Swapping side chains in a small binder for the flagellar protein FliJ

The surface that this binder covers is mostly helical, with a short loop between two helical stretches. Greasy and aromatic side chains form patches on it, ringed by polar and charged ones. It belongs to the flagellar FliJ protein of Ketobacter alkanivorans, and the sequence used may be one domain of it. FliJ proteins take part in the export of flagellar components.

Target sequence: MYSDLLRRKRILALYESKLKLELSNANRIYEVLLAKESDITLEIRSIRKRIQATNQLVRQTSDTGNGTSSDTQLSIFRYVQFNEGELKVHETRLDESRIISSEAHQKLIDIKLKLKKLDEHRRDLGISIEKIVEFSEQRDMDEAYLARRLYIK

Starting binder, 88 residues: METFEERADKLEEMIEQLPENSPESTESFRKILKLLREFLRELKKMVRAAKADEEKGDSPEEDRKRRRKGISDFMDFLKNIIKLMSKQ

Co-folded model of the target and the binder:
């Protein structure tokens, strides 16, 4: 019984080491995914600033009082369409990135929960081991006391 | 045919020839010129990214075609605005 509990204690320690490695790997993956999500967000912000700057430039050139040629109007339209297309692509990438990040985050939570439950099991097992040791020590003391009282030699 | 880098260099040269410090330059003209310089910087970034993407070869051909067209549209846009500013 005591040797079996010690064996279980060693098994749980090995499992804890495995879970801690998995946690470290899951956290690293999650941090990478958050960094990618941040990069996409910055790209979206940059594209929106570019769209705003384009609108400002078009307004400013209109204020000069010069007429715009058909070629100029077409080039403005094409460039605006390109920017709006780029924005849509990156917004889709962000949505996809958020899904992947959410899945990685849930995996991280699941591993943390497993570690919490494992810590509870190890604590309980440690208590059980201590009780067996204390019981064994008390019995040894009782036997020595009785040997002295009974004058056994 | 010209490379994107050669076209960007020509646009930079055209912007440099615009009369920034002329007594006749308006505040509106100087604002446009500032924006053009910012756009040129952005254009050069796009050209470098496109070249790197072409060399790596990971992107689908459709995406690369769209990117090249977008860069060409950007260059046409800037060229036309610079020509408009040259008329004052």
């Amino acid at each position: 019984m005591y040797s079996d509990l010690l064996r279980r204690k060693r098994i749980l320690a090995l499992y804890e080491s495995k879970l801690k490695l998995e946690l470290s790997n899951a956290n690293r993956i999650y941090e990478v995914l958050l960094a990618k999500e941040s990069d996409i967000t910055l790209e979206i912000r940059s594209i929106r600033k570019r769209i705003q700057a384009t609108n400002q430039l078009v307004r400013q050139t209109s204020d000069t009082g010069n007429g715009t040629s058909s070629d100029t109007q077409l080039s403005i339209f094409r460039y605006v369409q390109f920017n709006e297309g780029e924005l849509k692509v990156h917004e889709t990438r962000l949505d996809e990135s958020r899904i992947i990040s959410s899945e990685a985050h849930q995996k991280l939570i699941d591993i943390k929960l497993k570690l919490k439950k494992l810590d509870e099991h190890r604590r309980d097992l440690g208590i059980s081991i201590e009780k067996i040791v204390e019981f064994s020590e008390q019995r040894d003391m009782d036997e020595a006391y009785l040997a002295r009282r009974l004058y056994i030699k | 045919m010209e490379t994107f880098e050669e076209r960007a260099d020509k646009l930079e040269e055209m912007i440099e020839q615009l009369p920034e410090n002329s007594p006749e330059s308006t505040e509106s003209f100087r604002k446009i010129l500032k924006l053009l310089r910012e756009f040129l910087r952005e254009l050069k970034k796009m050209v470098r990214a496109a070249k790197a993407d072409e060399e790596k070869g990971d992107s689908p051909e459709e995406d690369r075609k769209r990117r090249r067209k977008g860069i060409s549209d950007f260059m046409d846009f800037l060229k036309n605005i610079i020509k408009l500013m040259s008329k004052q």

On the target, L57 was the greasy centre of the first stretch, with R50, A53, T54, Q56, Q60 and T61 around it. N66 lay in the loop, and D71, T72, S75, I76, Y79 and F82 followed in the second stretch. The binder met this surface with two of its helices. Helix 2 supplied S28, I32, L35, F39, E42 and M46, while helix 3 supplied F74, F77, N80, I81 and L84. Both the structures and the verdicts below were computed, and no experiment tested them. Each candidate was compared with the incumbent, the best design so far.

The first candidate carried S28A, N80S and I81V. In the incumbent, S28 hydrogen-bonded to the target's Q60, N80 hydrogen-bonded to S75 and to the backbone of D71 while resting on T72, and I81 packed on L57 and T61. The set was predicted to be strongly damaging, and the incumbent stayed. S80 kept T72 and S75 but lost D71, V81 kept only L57, and A28 had just a loose approach to T64. Shorter side chains probably left too little contact, though the three swaps cannot be separated.

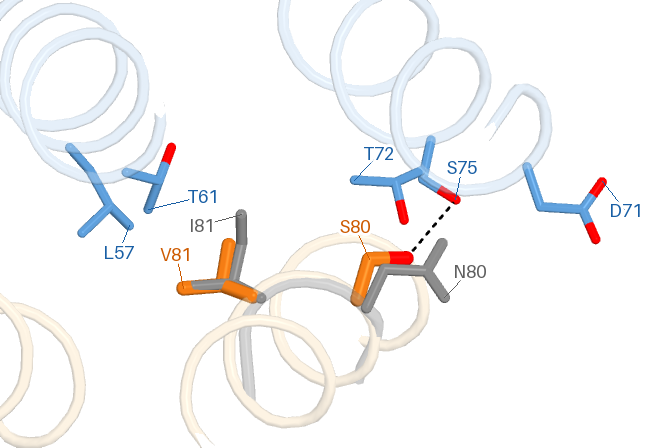
Binder swaps N80S and I81V near target residues L57, T61, D71, T72 and S75, with old side chains gray, new ones orange and the target's residues blue. The close-ups each come from a single predicted structure, whose polar contacts are dashed; the description keeps to bonds found in a majority of the models.

The next candidate combined R66F, F74I, F77I and I81P, all in helix 3. R66 had only a loose approach to the target's F82, F74 packed on Y79, and F77 filled a space between T54, L57, I76 and Y79. I81 again covered L57 and T61. The prediction was strongly damaging: the model could not place this binder with confidence, so no new contacts can be read. Proline fits poorly within a helix, which may have contributed. The incumbent was kept.

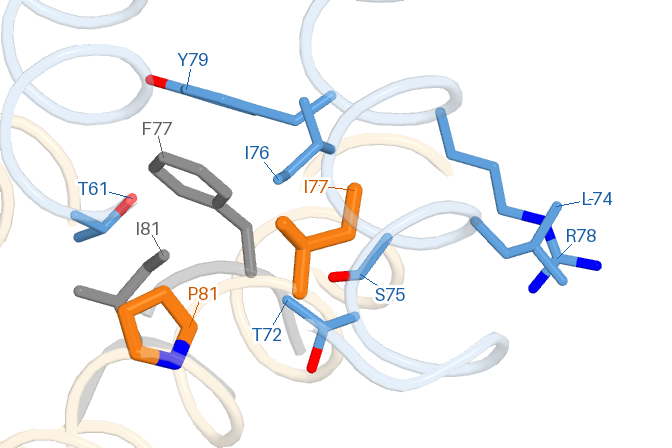
F77I and I81P, laid onto the earlier design's pose, near target residues T61, T72, L74, S75, I76, R78 and Y79.

Then came L35A, G70A, D73G and F74Y. L35 packed on the target's Q56 and L57, and F74 on Y79. G70 lay loosely near F82, and D73 near R78 and Y79. This candidate too was predicted to be strongly damaging, with no trustworthy placement, and it was set aside. Alanine is much smaller than leucine, so lost cover over L57 is one plausible cause among four swaps.

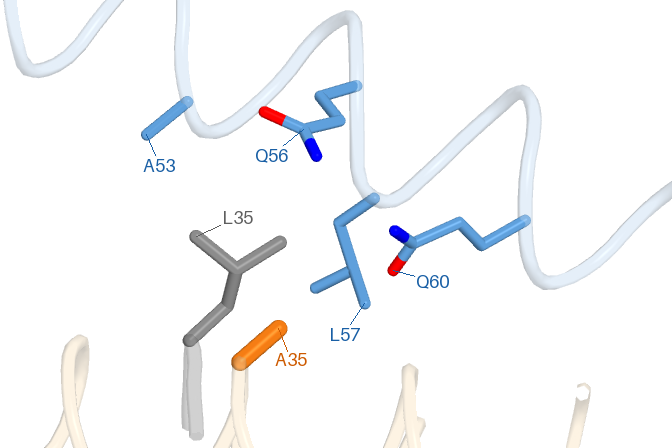
L35A near target residues A53, Q56, L57 and Q60.

Another candidate brought K31G, E42F, F74W and D76L. E42 formed a salt bridge with the target's R50, and F74 packed on Y79. K31 and D76 made only slight contact, with Q60 and S75. The combination was predicted to be highly damaging, again without a reliable pose, and the incumbent stood. Phenylalanine cannot replace the charge pairing with R50, which may be part of the reason.

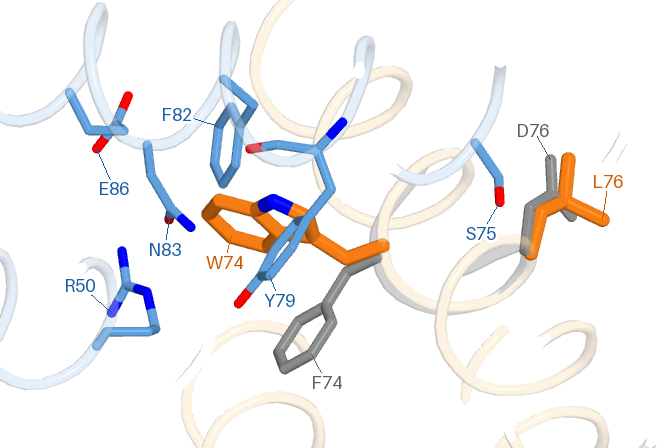
F74W and D76L, laid onto the earlier design's pose, near target residues R50, S75, Y79, F82, N83 and E86.

Four further swaps were L35W, M46I, L84S and Q88F. L35 covered the target's Q56 and L57, M46 packed on F82, and L84 packed on T61 and N66. Q88, in a loop, made slight contact with N66. The model expected severe damage and gave no dependable position for the binder, so nothing was carried forward. Tryptophan is far bulkier than leucine and may not have fitted, but the other swaps could equally have mattered.

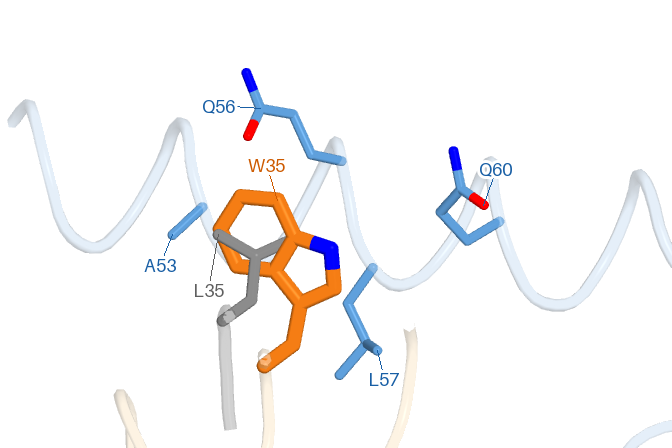
L35W near target residues A53, Q56, L57 and Q60.

The following candidate held S28A, I32L, F39L and D73M. S28 hydrogen-bonded to the target's Q60, I32 packed on L57, Q60 and T61, and F39 packed on A53, T54 and L57. D73 lay only loosely near R78 and Y79. Together these swaps were predicted to be advantageous, and all four entered the incumbent. M73 now packed on R78, Y79 and F82, L32 kept L57 and Q60, and L39 kept A53 and L57, while A28 had no steady contact. A plausible gain was a greasy side chain, in place of a charged one, beside two aromatic residues.

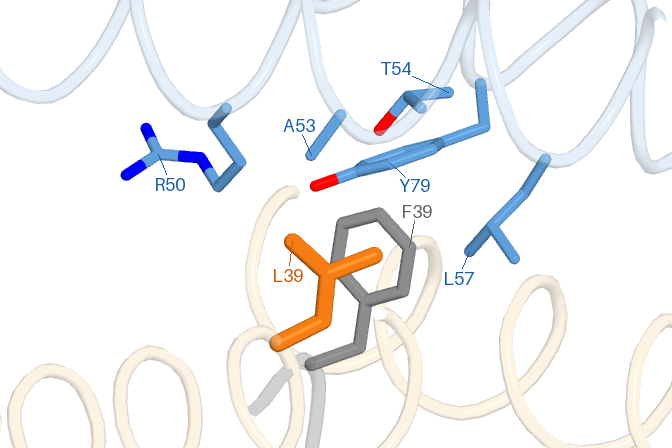
F39L near target residues R50, A53, T54, L57 and Y79.

On this new incumbent, a candidate tried L32K, E42K and L84A. L32 packed on the target's L57 and Q60, E42 now hydrogen-bonded to S46, and L84 packed on T68 and T72. The set was predicted to be tolerated, with no clear change, so the incumbent stayed. K32 kept both contacts and added a hydrogen bond to T64, K42 packed on R50, and A84 touched nothing steadily. Lysine's long carbon chain probably stood in for leucine's, perhaps offsetting the loss at 84.

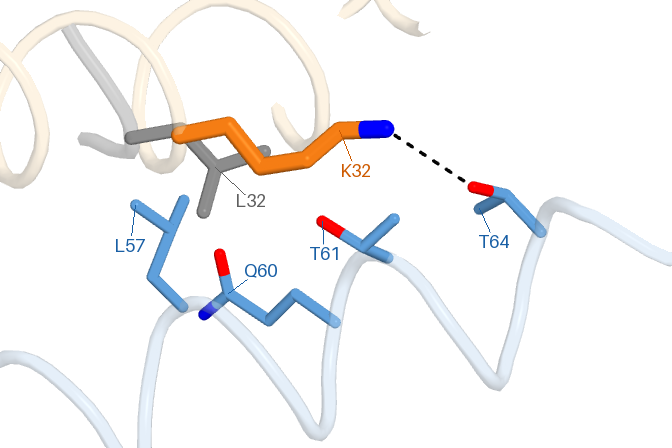
L32K near target residues L57, Q60, T61 and T64.

The candidate after that had K69L, F74I, F77R and M85Q. K69 packed on the target's F82, F74 on R50 and Y79, and F77 on T54, L57, V58, I76 and Y79. M85 lay loosely by T61. Strong damage was predicted, the binder had no confident placement, and the swaps were dropped. Putting charged arginine among mainly greasy neighbours at 77 is a likely contributor, though not an isolated one.

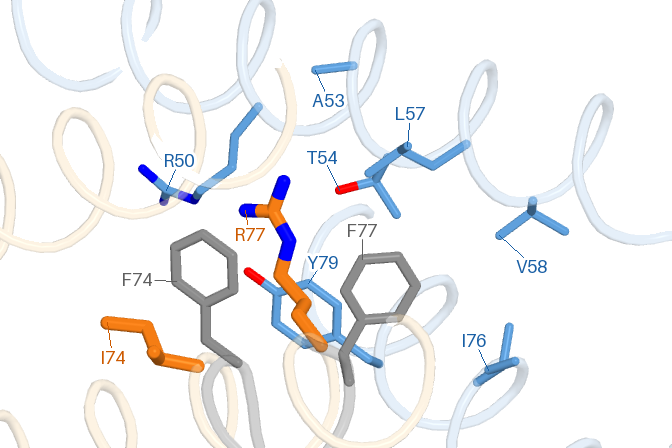
F74I and F77R, laid onto the earlier design's pose, near target residues R50, A53, T54, L57, V58, I76 and Y79.

L32A, E42M, F74V and L84I were tried together next. L32 rested on the target's L57 and Q60, E42 hydrogen-bonded to S46, F74 packed on R50 and Y79, and L84 on T68 and T72. The outcome was predicted to be about neutral, and the incumbent was retained. A32 made only light contact, but M42 packed on K49 and R50, V74 held Y79, and I84 held T68. The surviving greasy contacts may have balanced those lost.

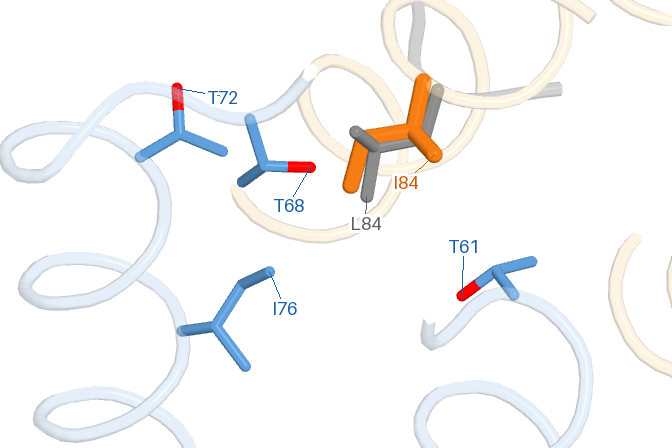
L84I near target residues T61, T68, T72 and I76.

A candidate with L35Y, E42G and M73I followed. L35 packed on the target's Q56 and L57, E42 hydrogen-bonded to S46, and M73 packed on R78, Y79 and F82. It was predicted to be damaging, though less so than the worst sets, and was not adopted. Y35 kept its contacts and added Q60, and I73 kept all of its own, whereas G42 touched nothing steadily. Those contacts do not explain the result well; glycine's tendency to loosen a helix is one possibility.

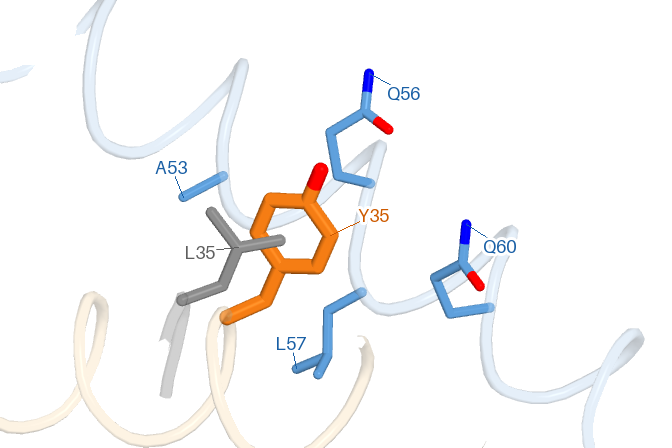
L35Y near target residues A53, Q56, L57 and Q60.

Next, P19A, F77I and N80K were combined. P19, in helix 1, had no steady contact with the target. F77 packed on T54, L57, V58, I76 and Y79, and N80 rested on T72 and hydrogen-bonded to S75. The trio was predicted to be advantageous, and all three swaps joined the incumbent. I77 gave up T54, L57 and V58 but kept I76 and Y79 and gained S75. K80 kept its earlier contacts and formed a salt bridge with D71. That opposite-charge pairing probably helped, although no candidate tested it alone.

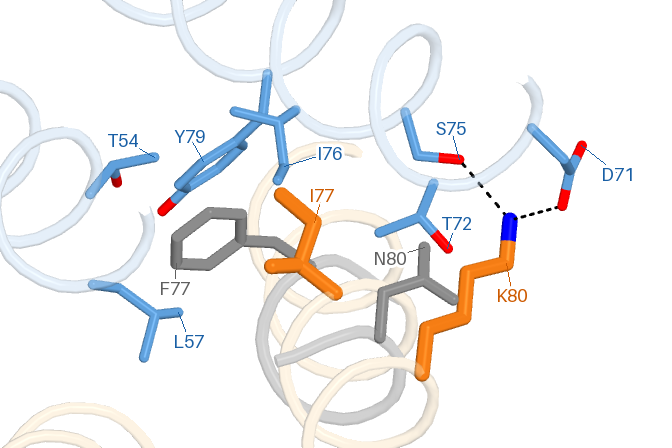
F77I and N80K near target residues T54, L57, D71, T72, S75, I76 and Y79.

F29N, R66F, K80Y and I81Y came next. F29 made slight contact with the target's T64, R66 formed a salt bridge with E86 while lying near the like-charged R93, K80 held D71, T72 and S75, and I81 packed on L57. Strong damage was predicted, with no pose to rely on, and the incumbent remained. Two of the swaps removed positive charges that had paired with acidic residues, a likely part of the cause.

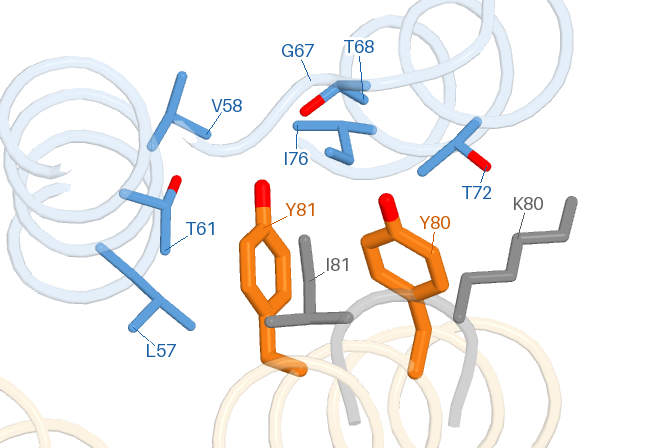
K80Y and I81Y near target residues L57, V58, T61, G67, T68, T72 and I76.

Another set was L32I, R41E, R66A and K80H. L32 packed on the target's Q60, T61 and T64, R41 had no steady contact, and R66 and K80 paired with E86 and D71. The set was predicted to be strongly damaging and was rejected. Here the pose could still be read: I32 kept Q60 and T61, A66 only brushed F82 and E86, and H80 kept T72 alone. The loss of both salt bridges is the likeliest reason.

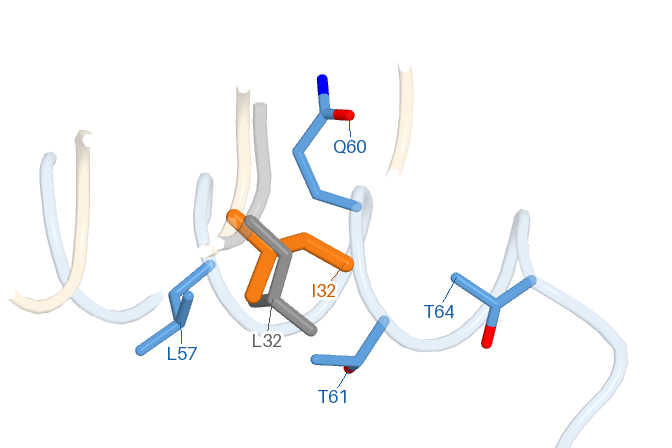
L32I near target residues L57, Q60, T61 and T64.

The candidate with M46K, M73R, F74W and L78K changed four nonpolar side chains. M46 packed on the target's R50, M73 on R78, Y79 and F82, and F74 on Y79, while L78 lay loosely near L57. The model predicted serious damage and no confident placement, and the incumbent was unchanged. New positive charges near R50 and R78 would be expected to repel them, which may account for some of the loss.

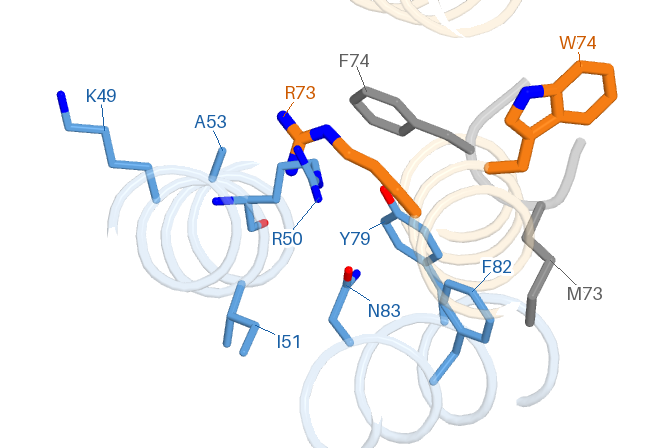
M73R and F74W, laid onto the earlier design's pose, near target residues K49, R50, I51, A53, Y79, F82 and N83.

A28E, L78M, I81R and L84F were then combined. A28 packed on the target's D63 and T64, L78 lay loosely near L57, I81 packed on L57, and L84 on N66 and T68. The result was predicted to be damaging, and the set was discarded. R81 kept L57 and gained a hydrogen bond to T61, but F84 kept only N66, and E28 and M78 made no steady contact. Glutamate near the like-charged D63 is a reasonable suspect.

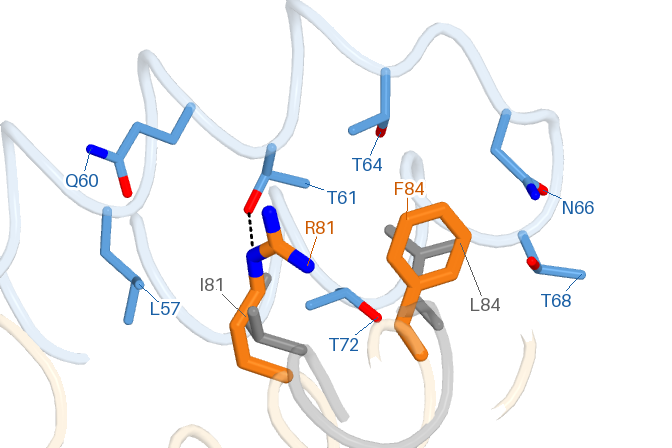
I81R and L84F near target residues L57, Q60, T61, T64, N66, T68 and T72.

One more candidate carried A28E, L39Q, M73R and I77V. A28 packed on the target's D63 and T64, L39 on L57, M73 on R78, Y79 and F82, and I77 on S75, I76 and Y79. It was predicted to be strongly damaging, with no reliable pose, and the incumbent stood. Polar or charged groups had replaced greasy ones at 39 and 73, which probably weakened the packing.

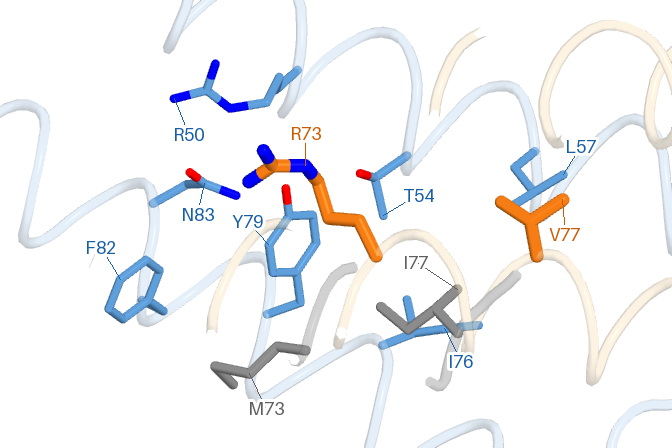
M73R and I77V, laid onto the earlier design's pose, near target residues R50, T54, L57, I76, Y79, F82 and N83.

The best design was therefore the one completed by P19A, F77I and N80K, which also carries S28A, I32L, F39L and D73M. It is predicted to be better than the start, with a confidently modelled interface.

Final binder: METFEERADKLEEMIEQLAENSPESTEAFRKLLKLLRELLRELKKMVRAAKADEEKGDSPEEDRKRRRKGISMFMDILKKIIKLMSKQ

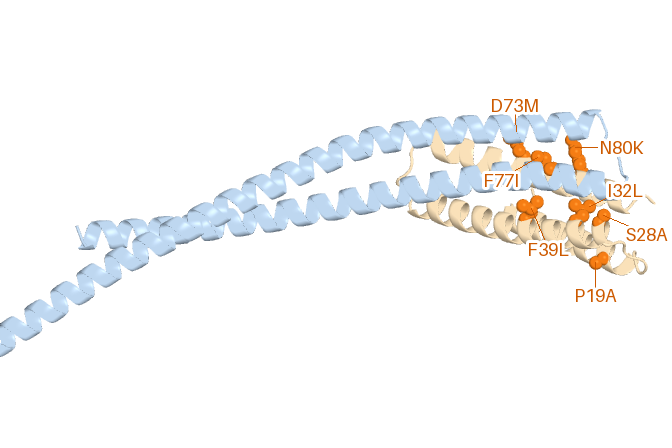
The whole final complex, with the target pale blue, the binder pale orange and the side chains that differ from the start shown as orange spheres.

What this target wants from a binder, as far as the predictions favor anything, is a greasy core with well-placed positive charges at its edges. Over the target's L57, leucine at binder positions 35 and 39 and isoleucine at 81 are favored; every set that altered 35 or 81 fared worse, as did the one with glutamine at 39. Beside Y79 and F82, position 73 suits methionine, and arginine there appeared only in strongly damaging sets. Position 77 favors isoleucine in the final setting, yet the same swap also sat in a failed set, so its value depends on its companions.

Positive charge is favored at 80, where lysine can pair with D71, and at 66, where arginine can pair with E86. Alanine is favored at 28, close to D63, where glutamate is best avoided. Positions 32, 42 and 84 look more forgiving, since several replacements there were tolerated, but serine or phenylalanine at 84 and glycine or phenylalanine at 42 came only in losing sets. Position 74 is less clear: valine was tolerated, while isoleucine, tyrosine and tryptophan all appeared in strongly damaging combinations. Because every candidate changed several residues at once, these are leanings rather than rules, and single swaps would be needed to sharpen them.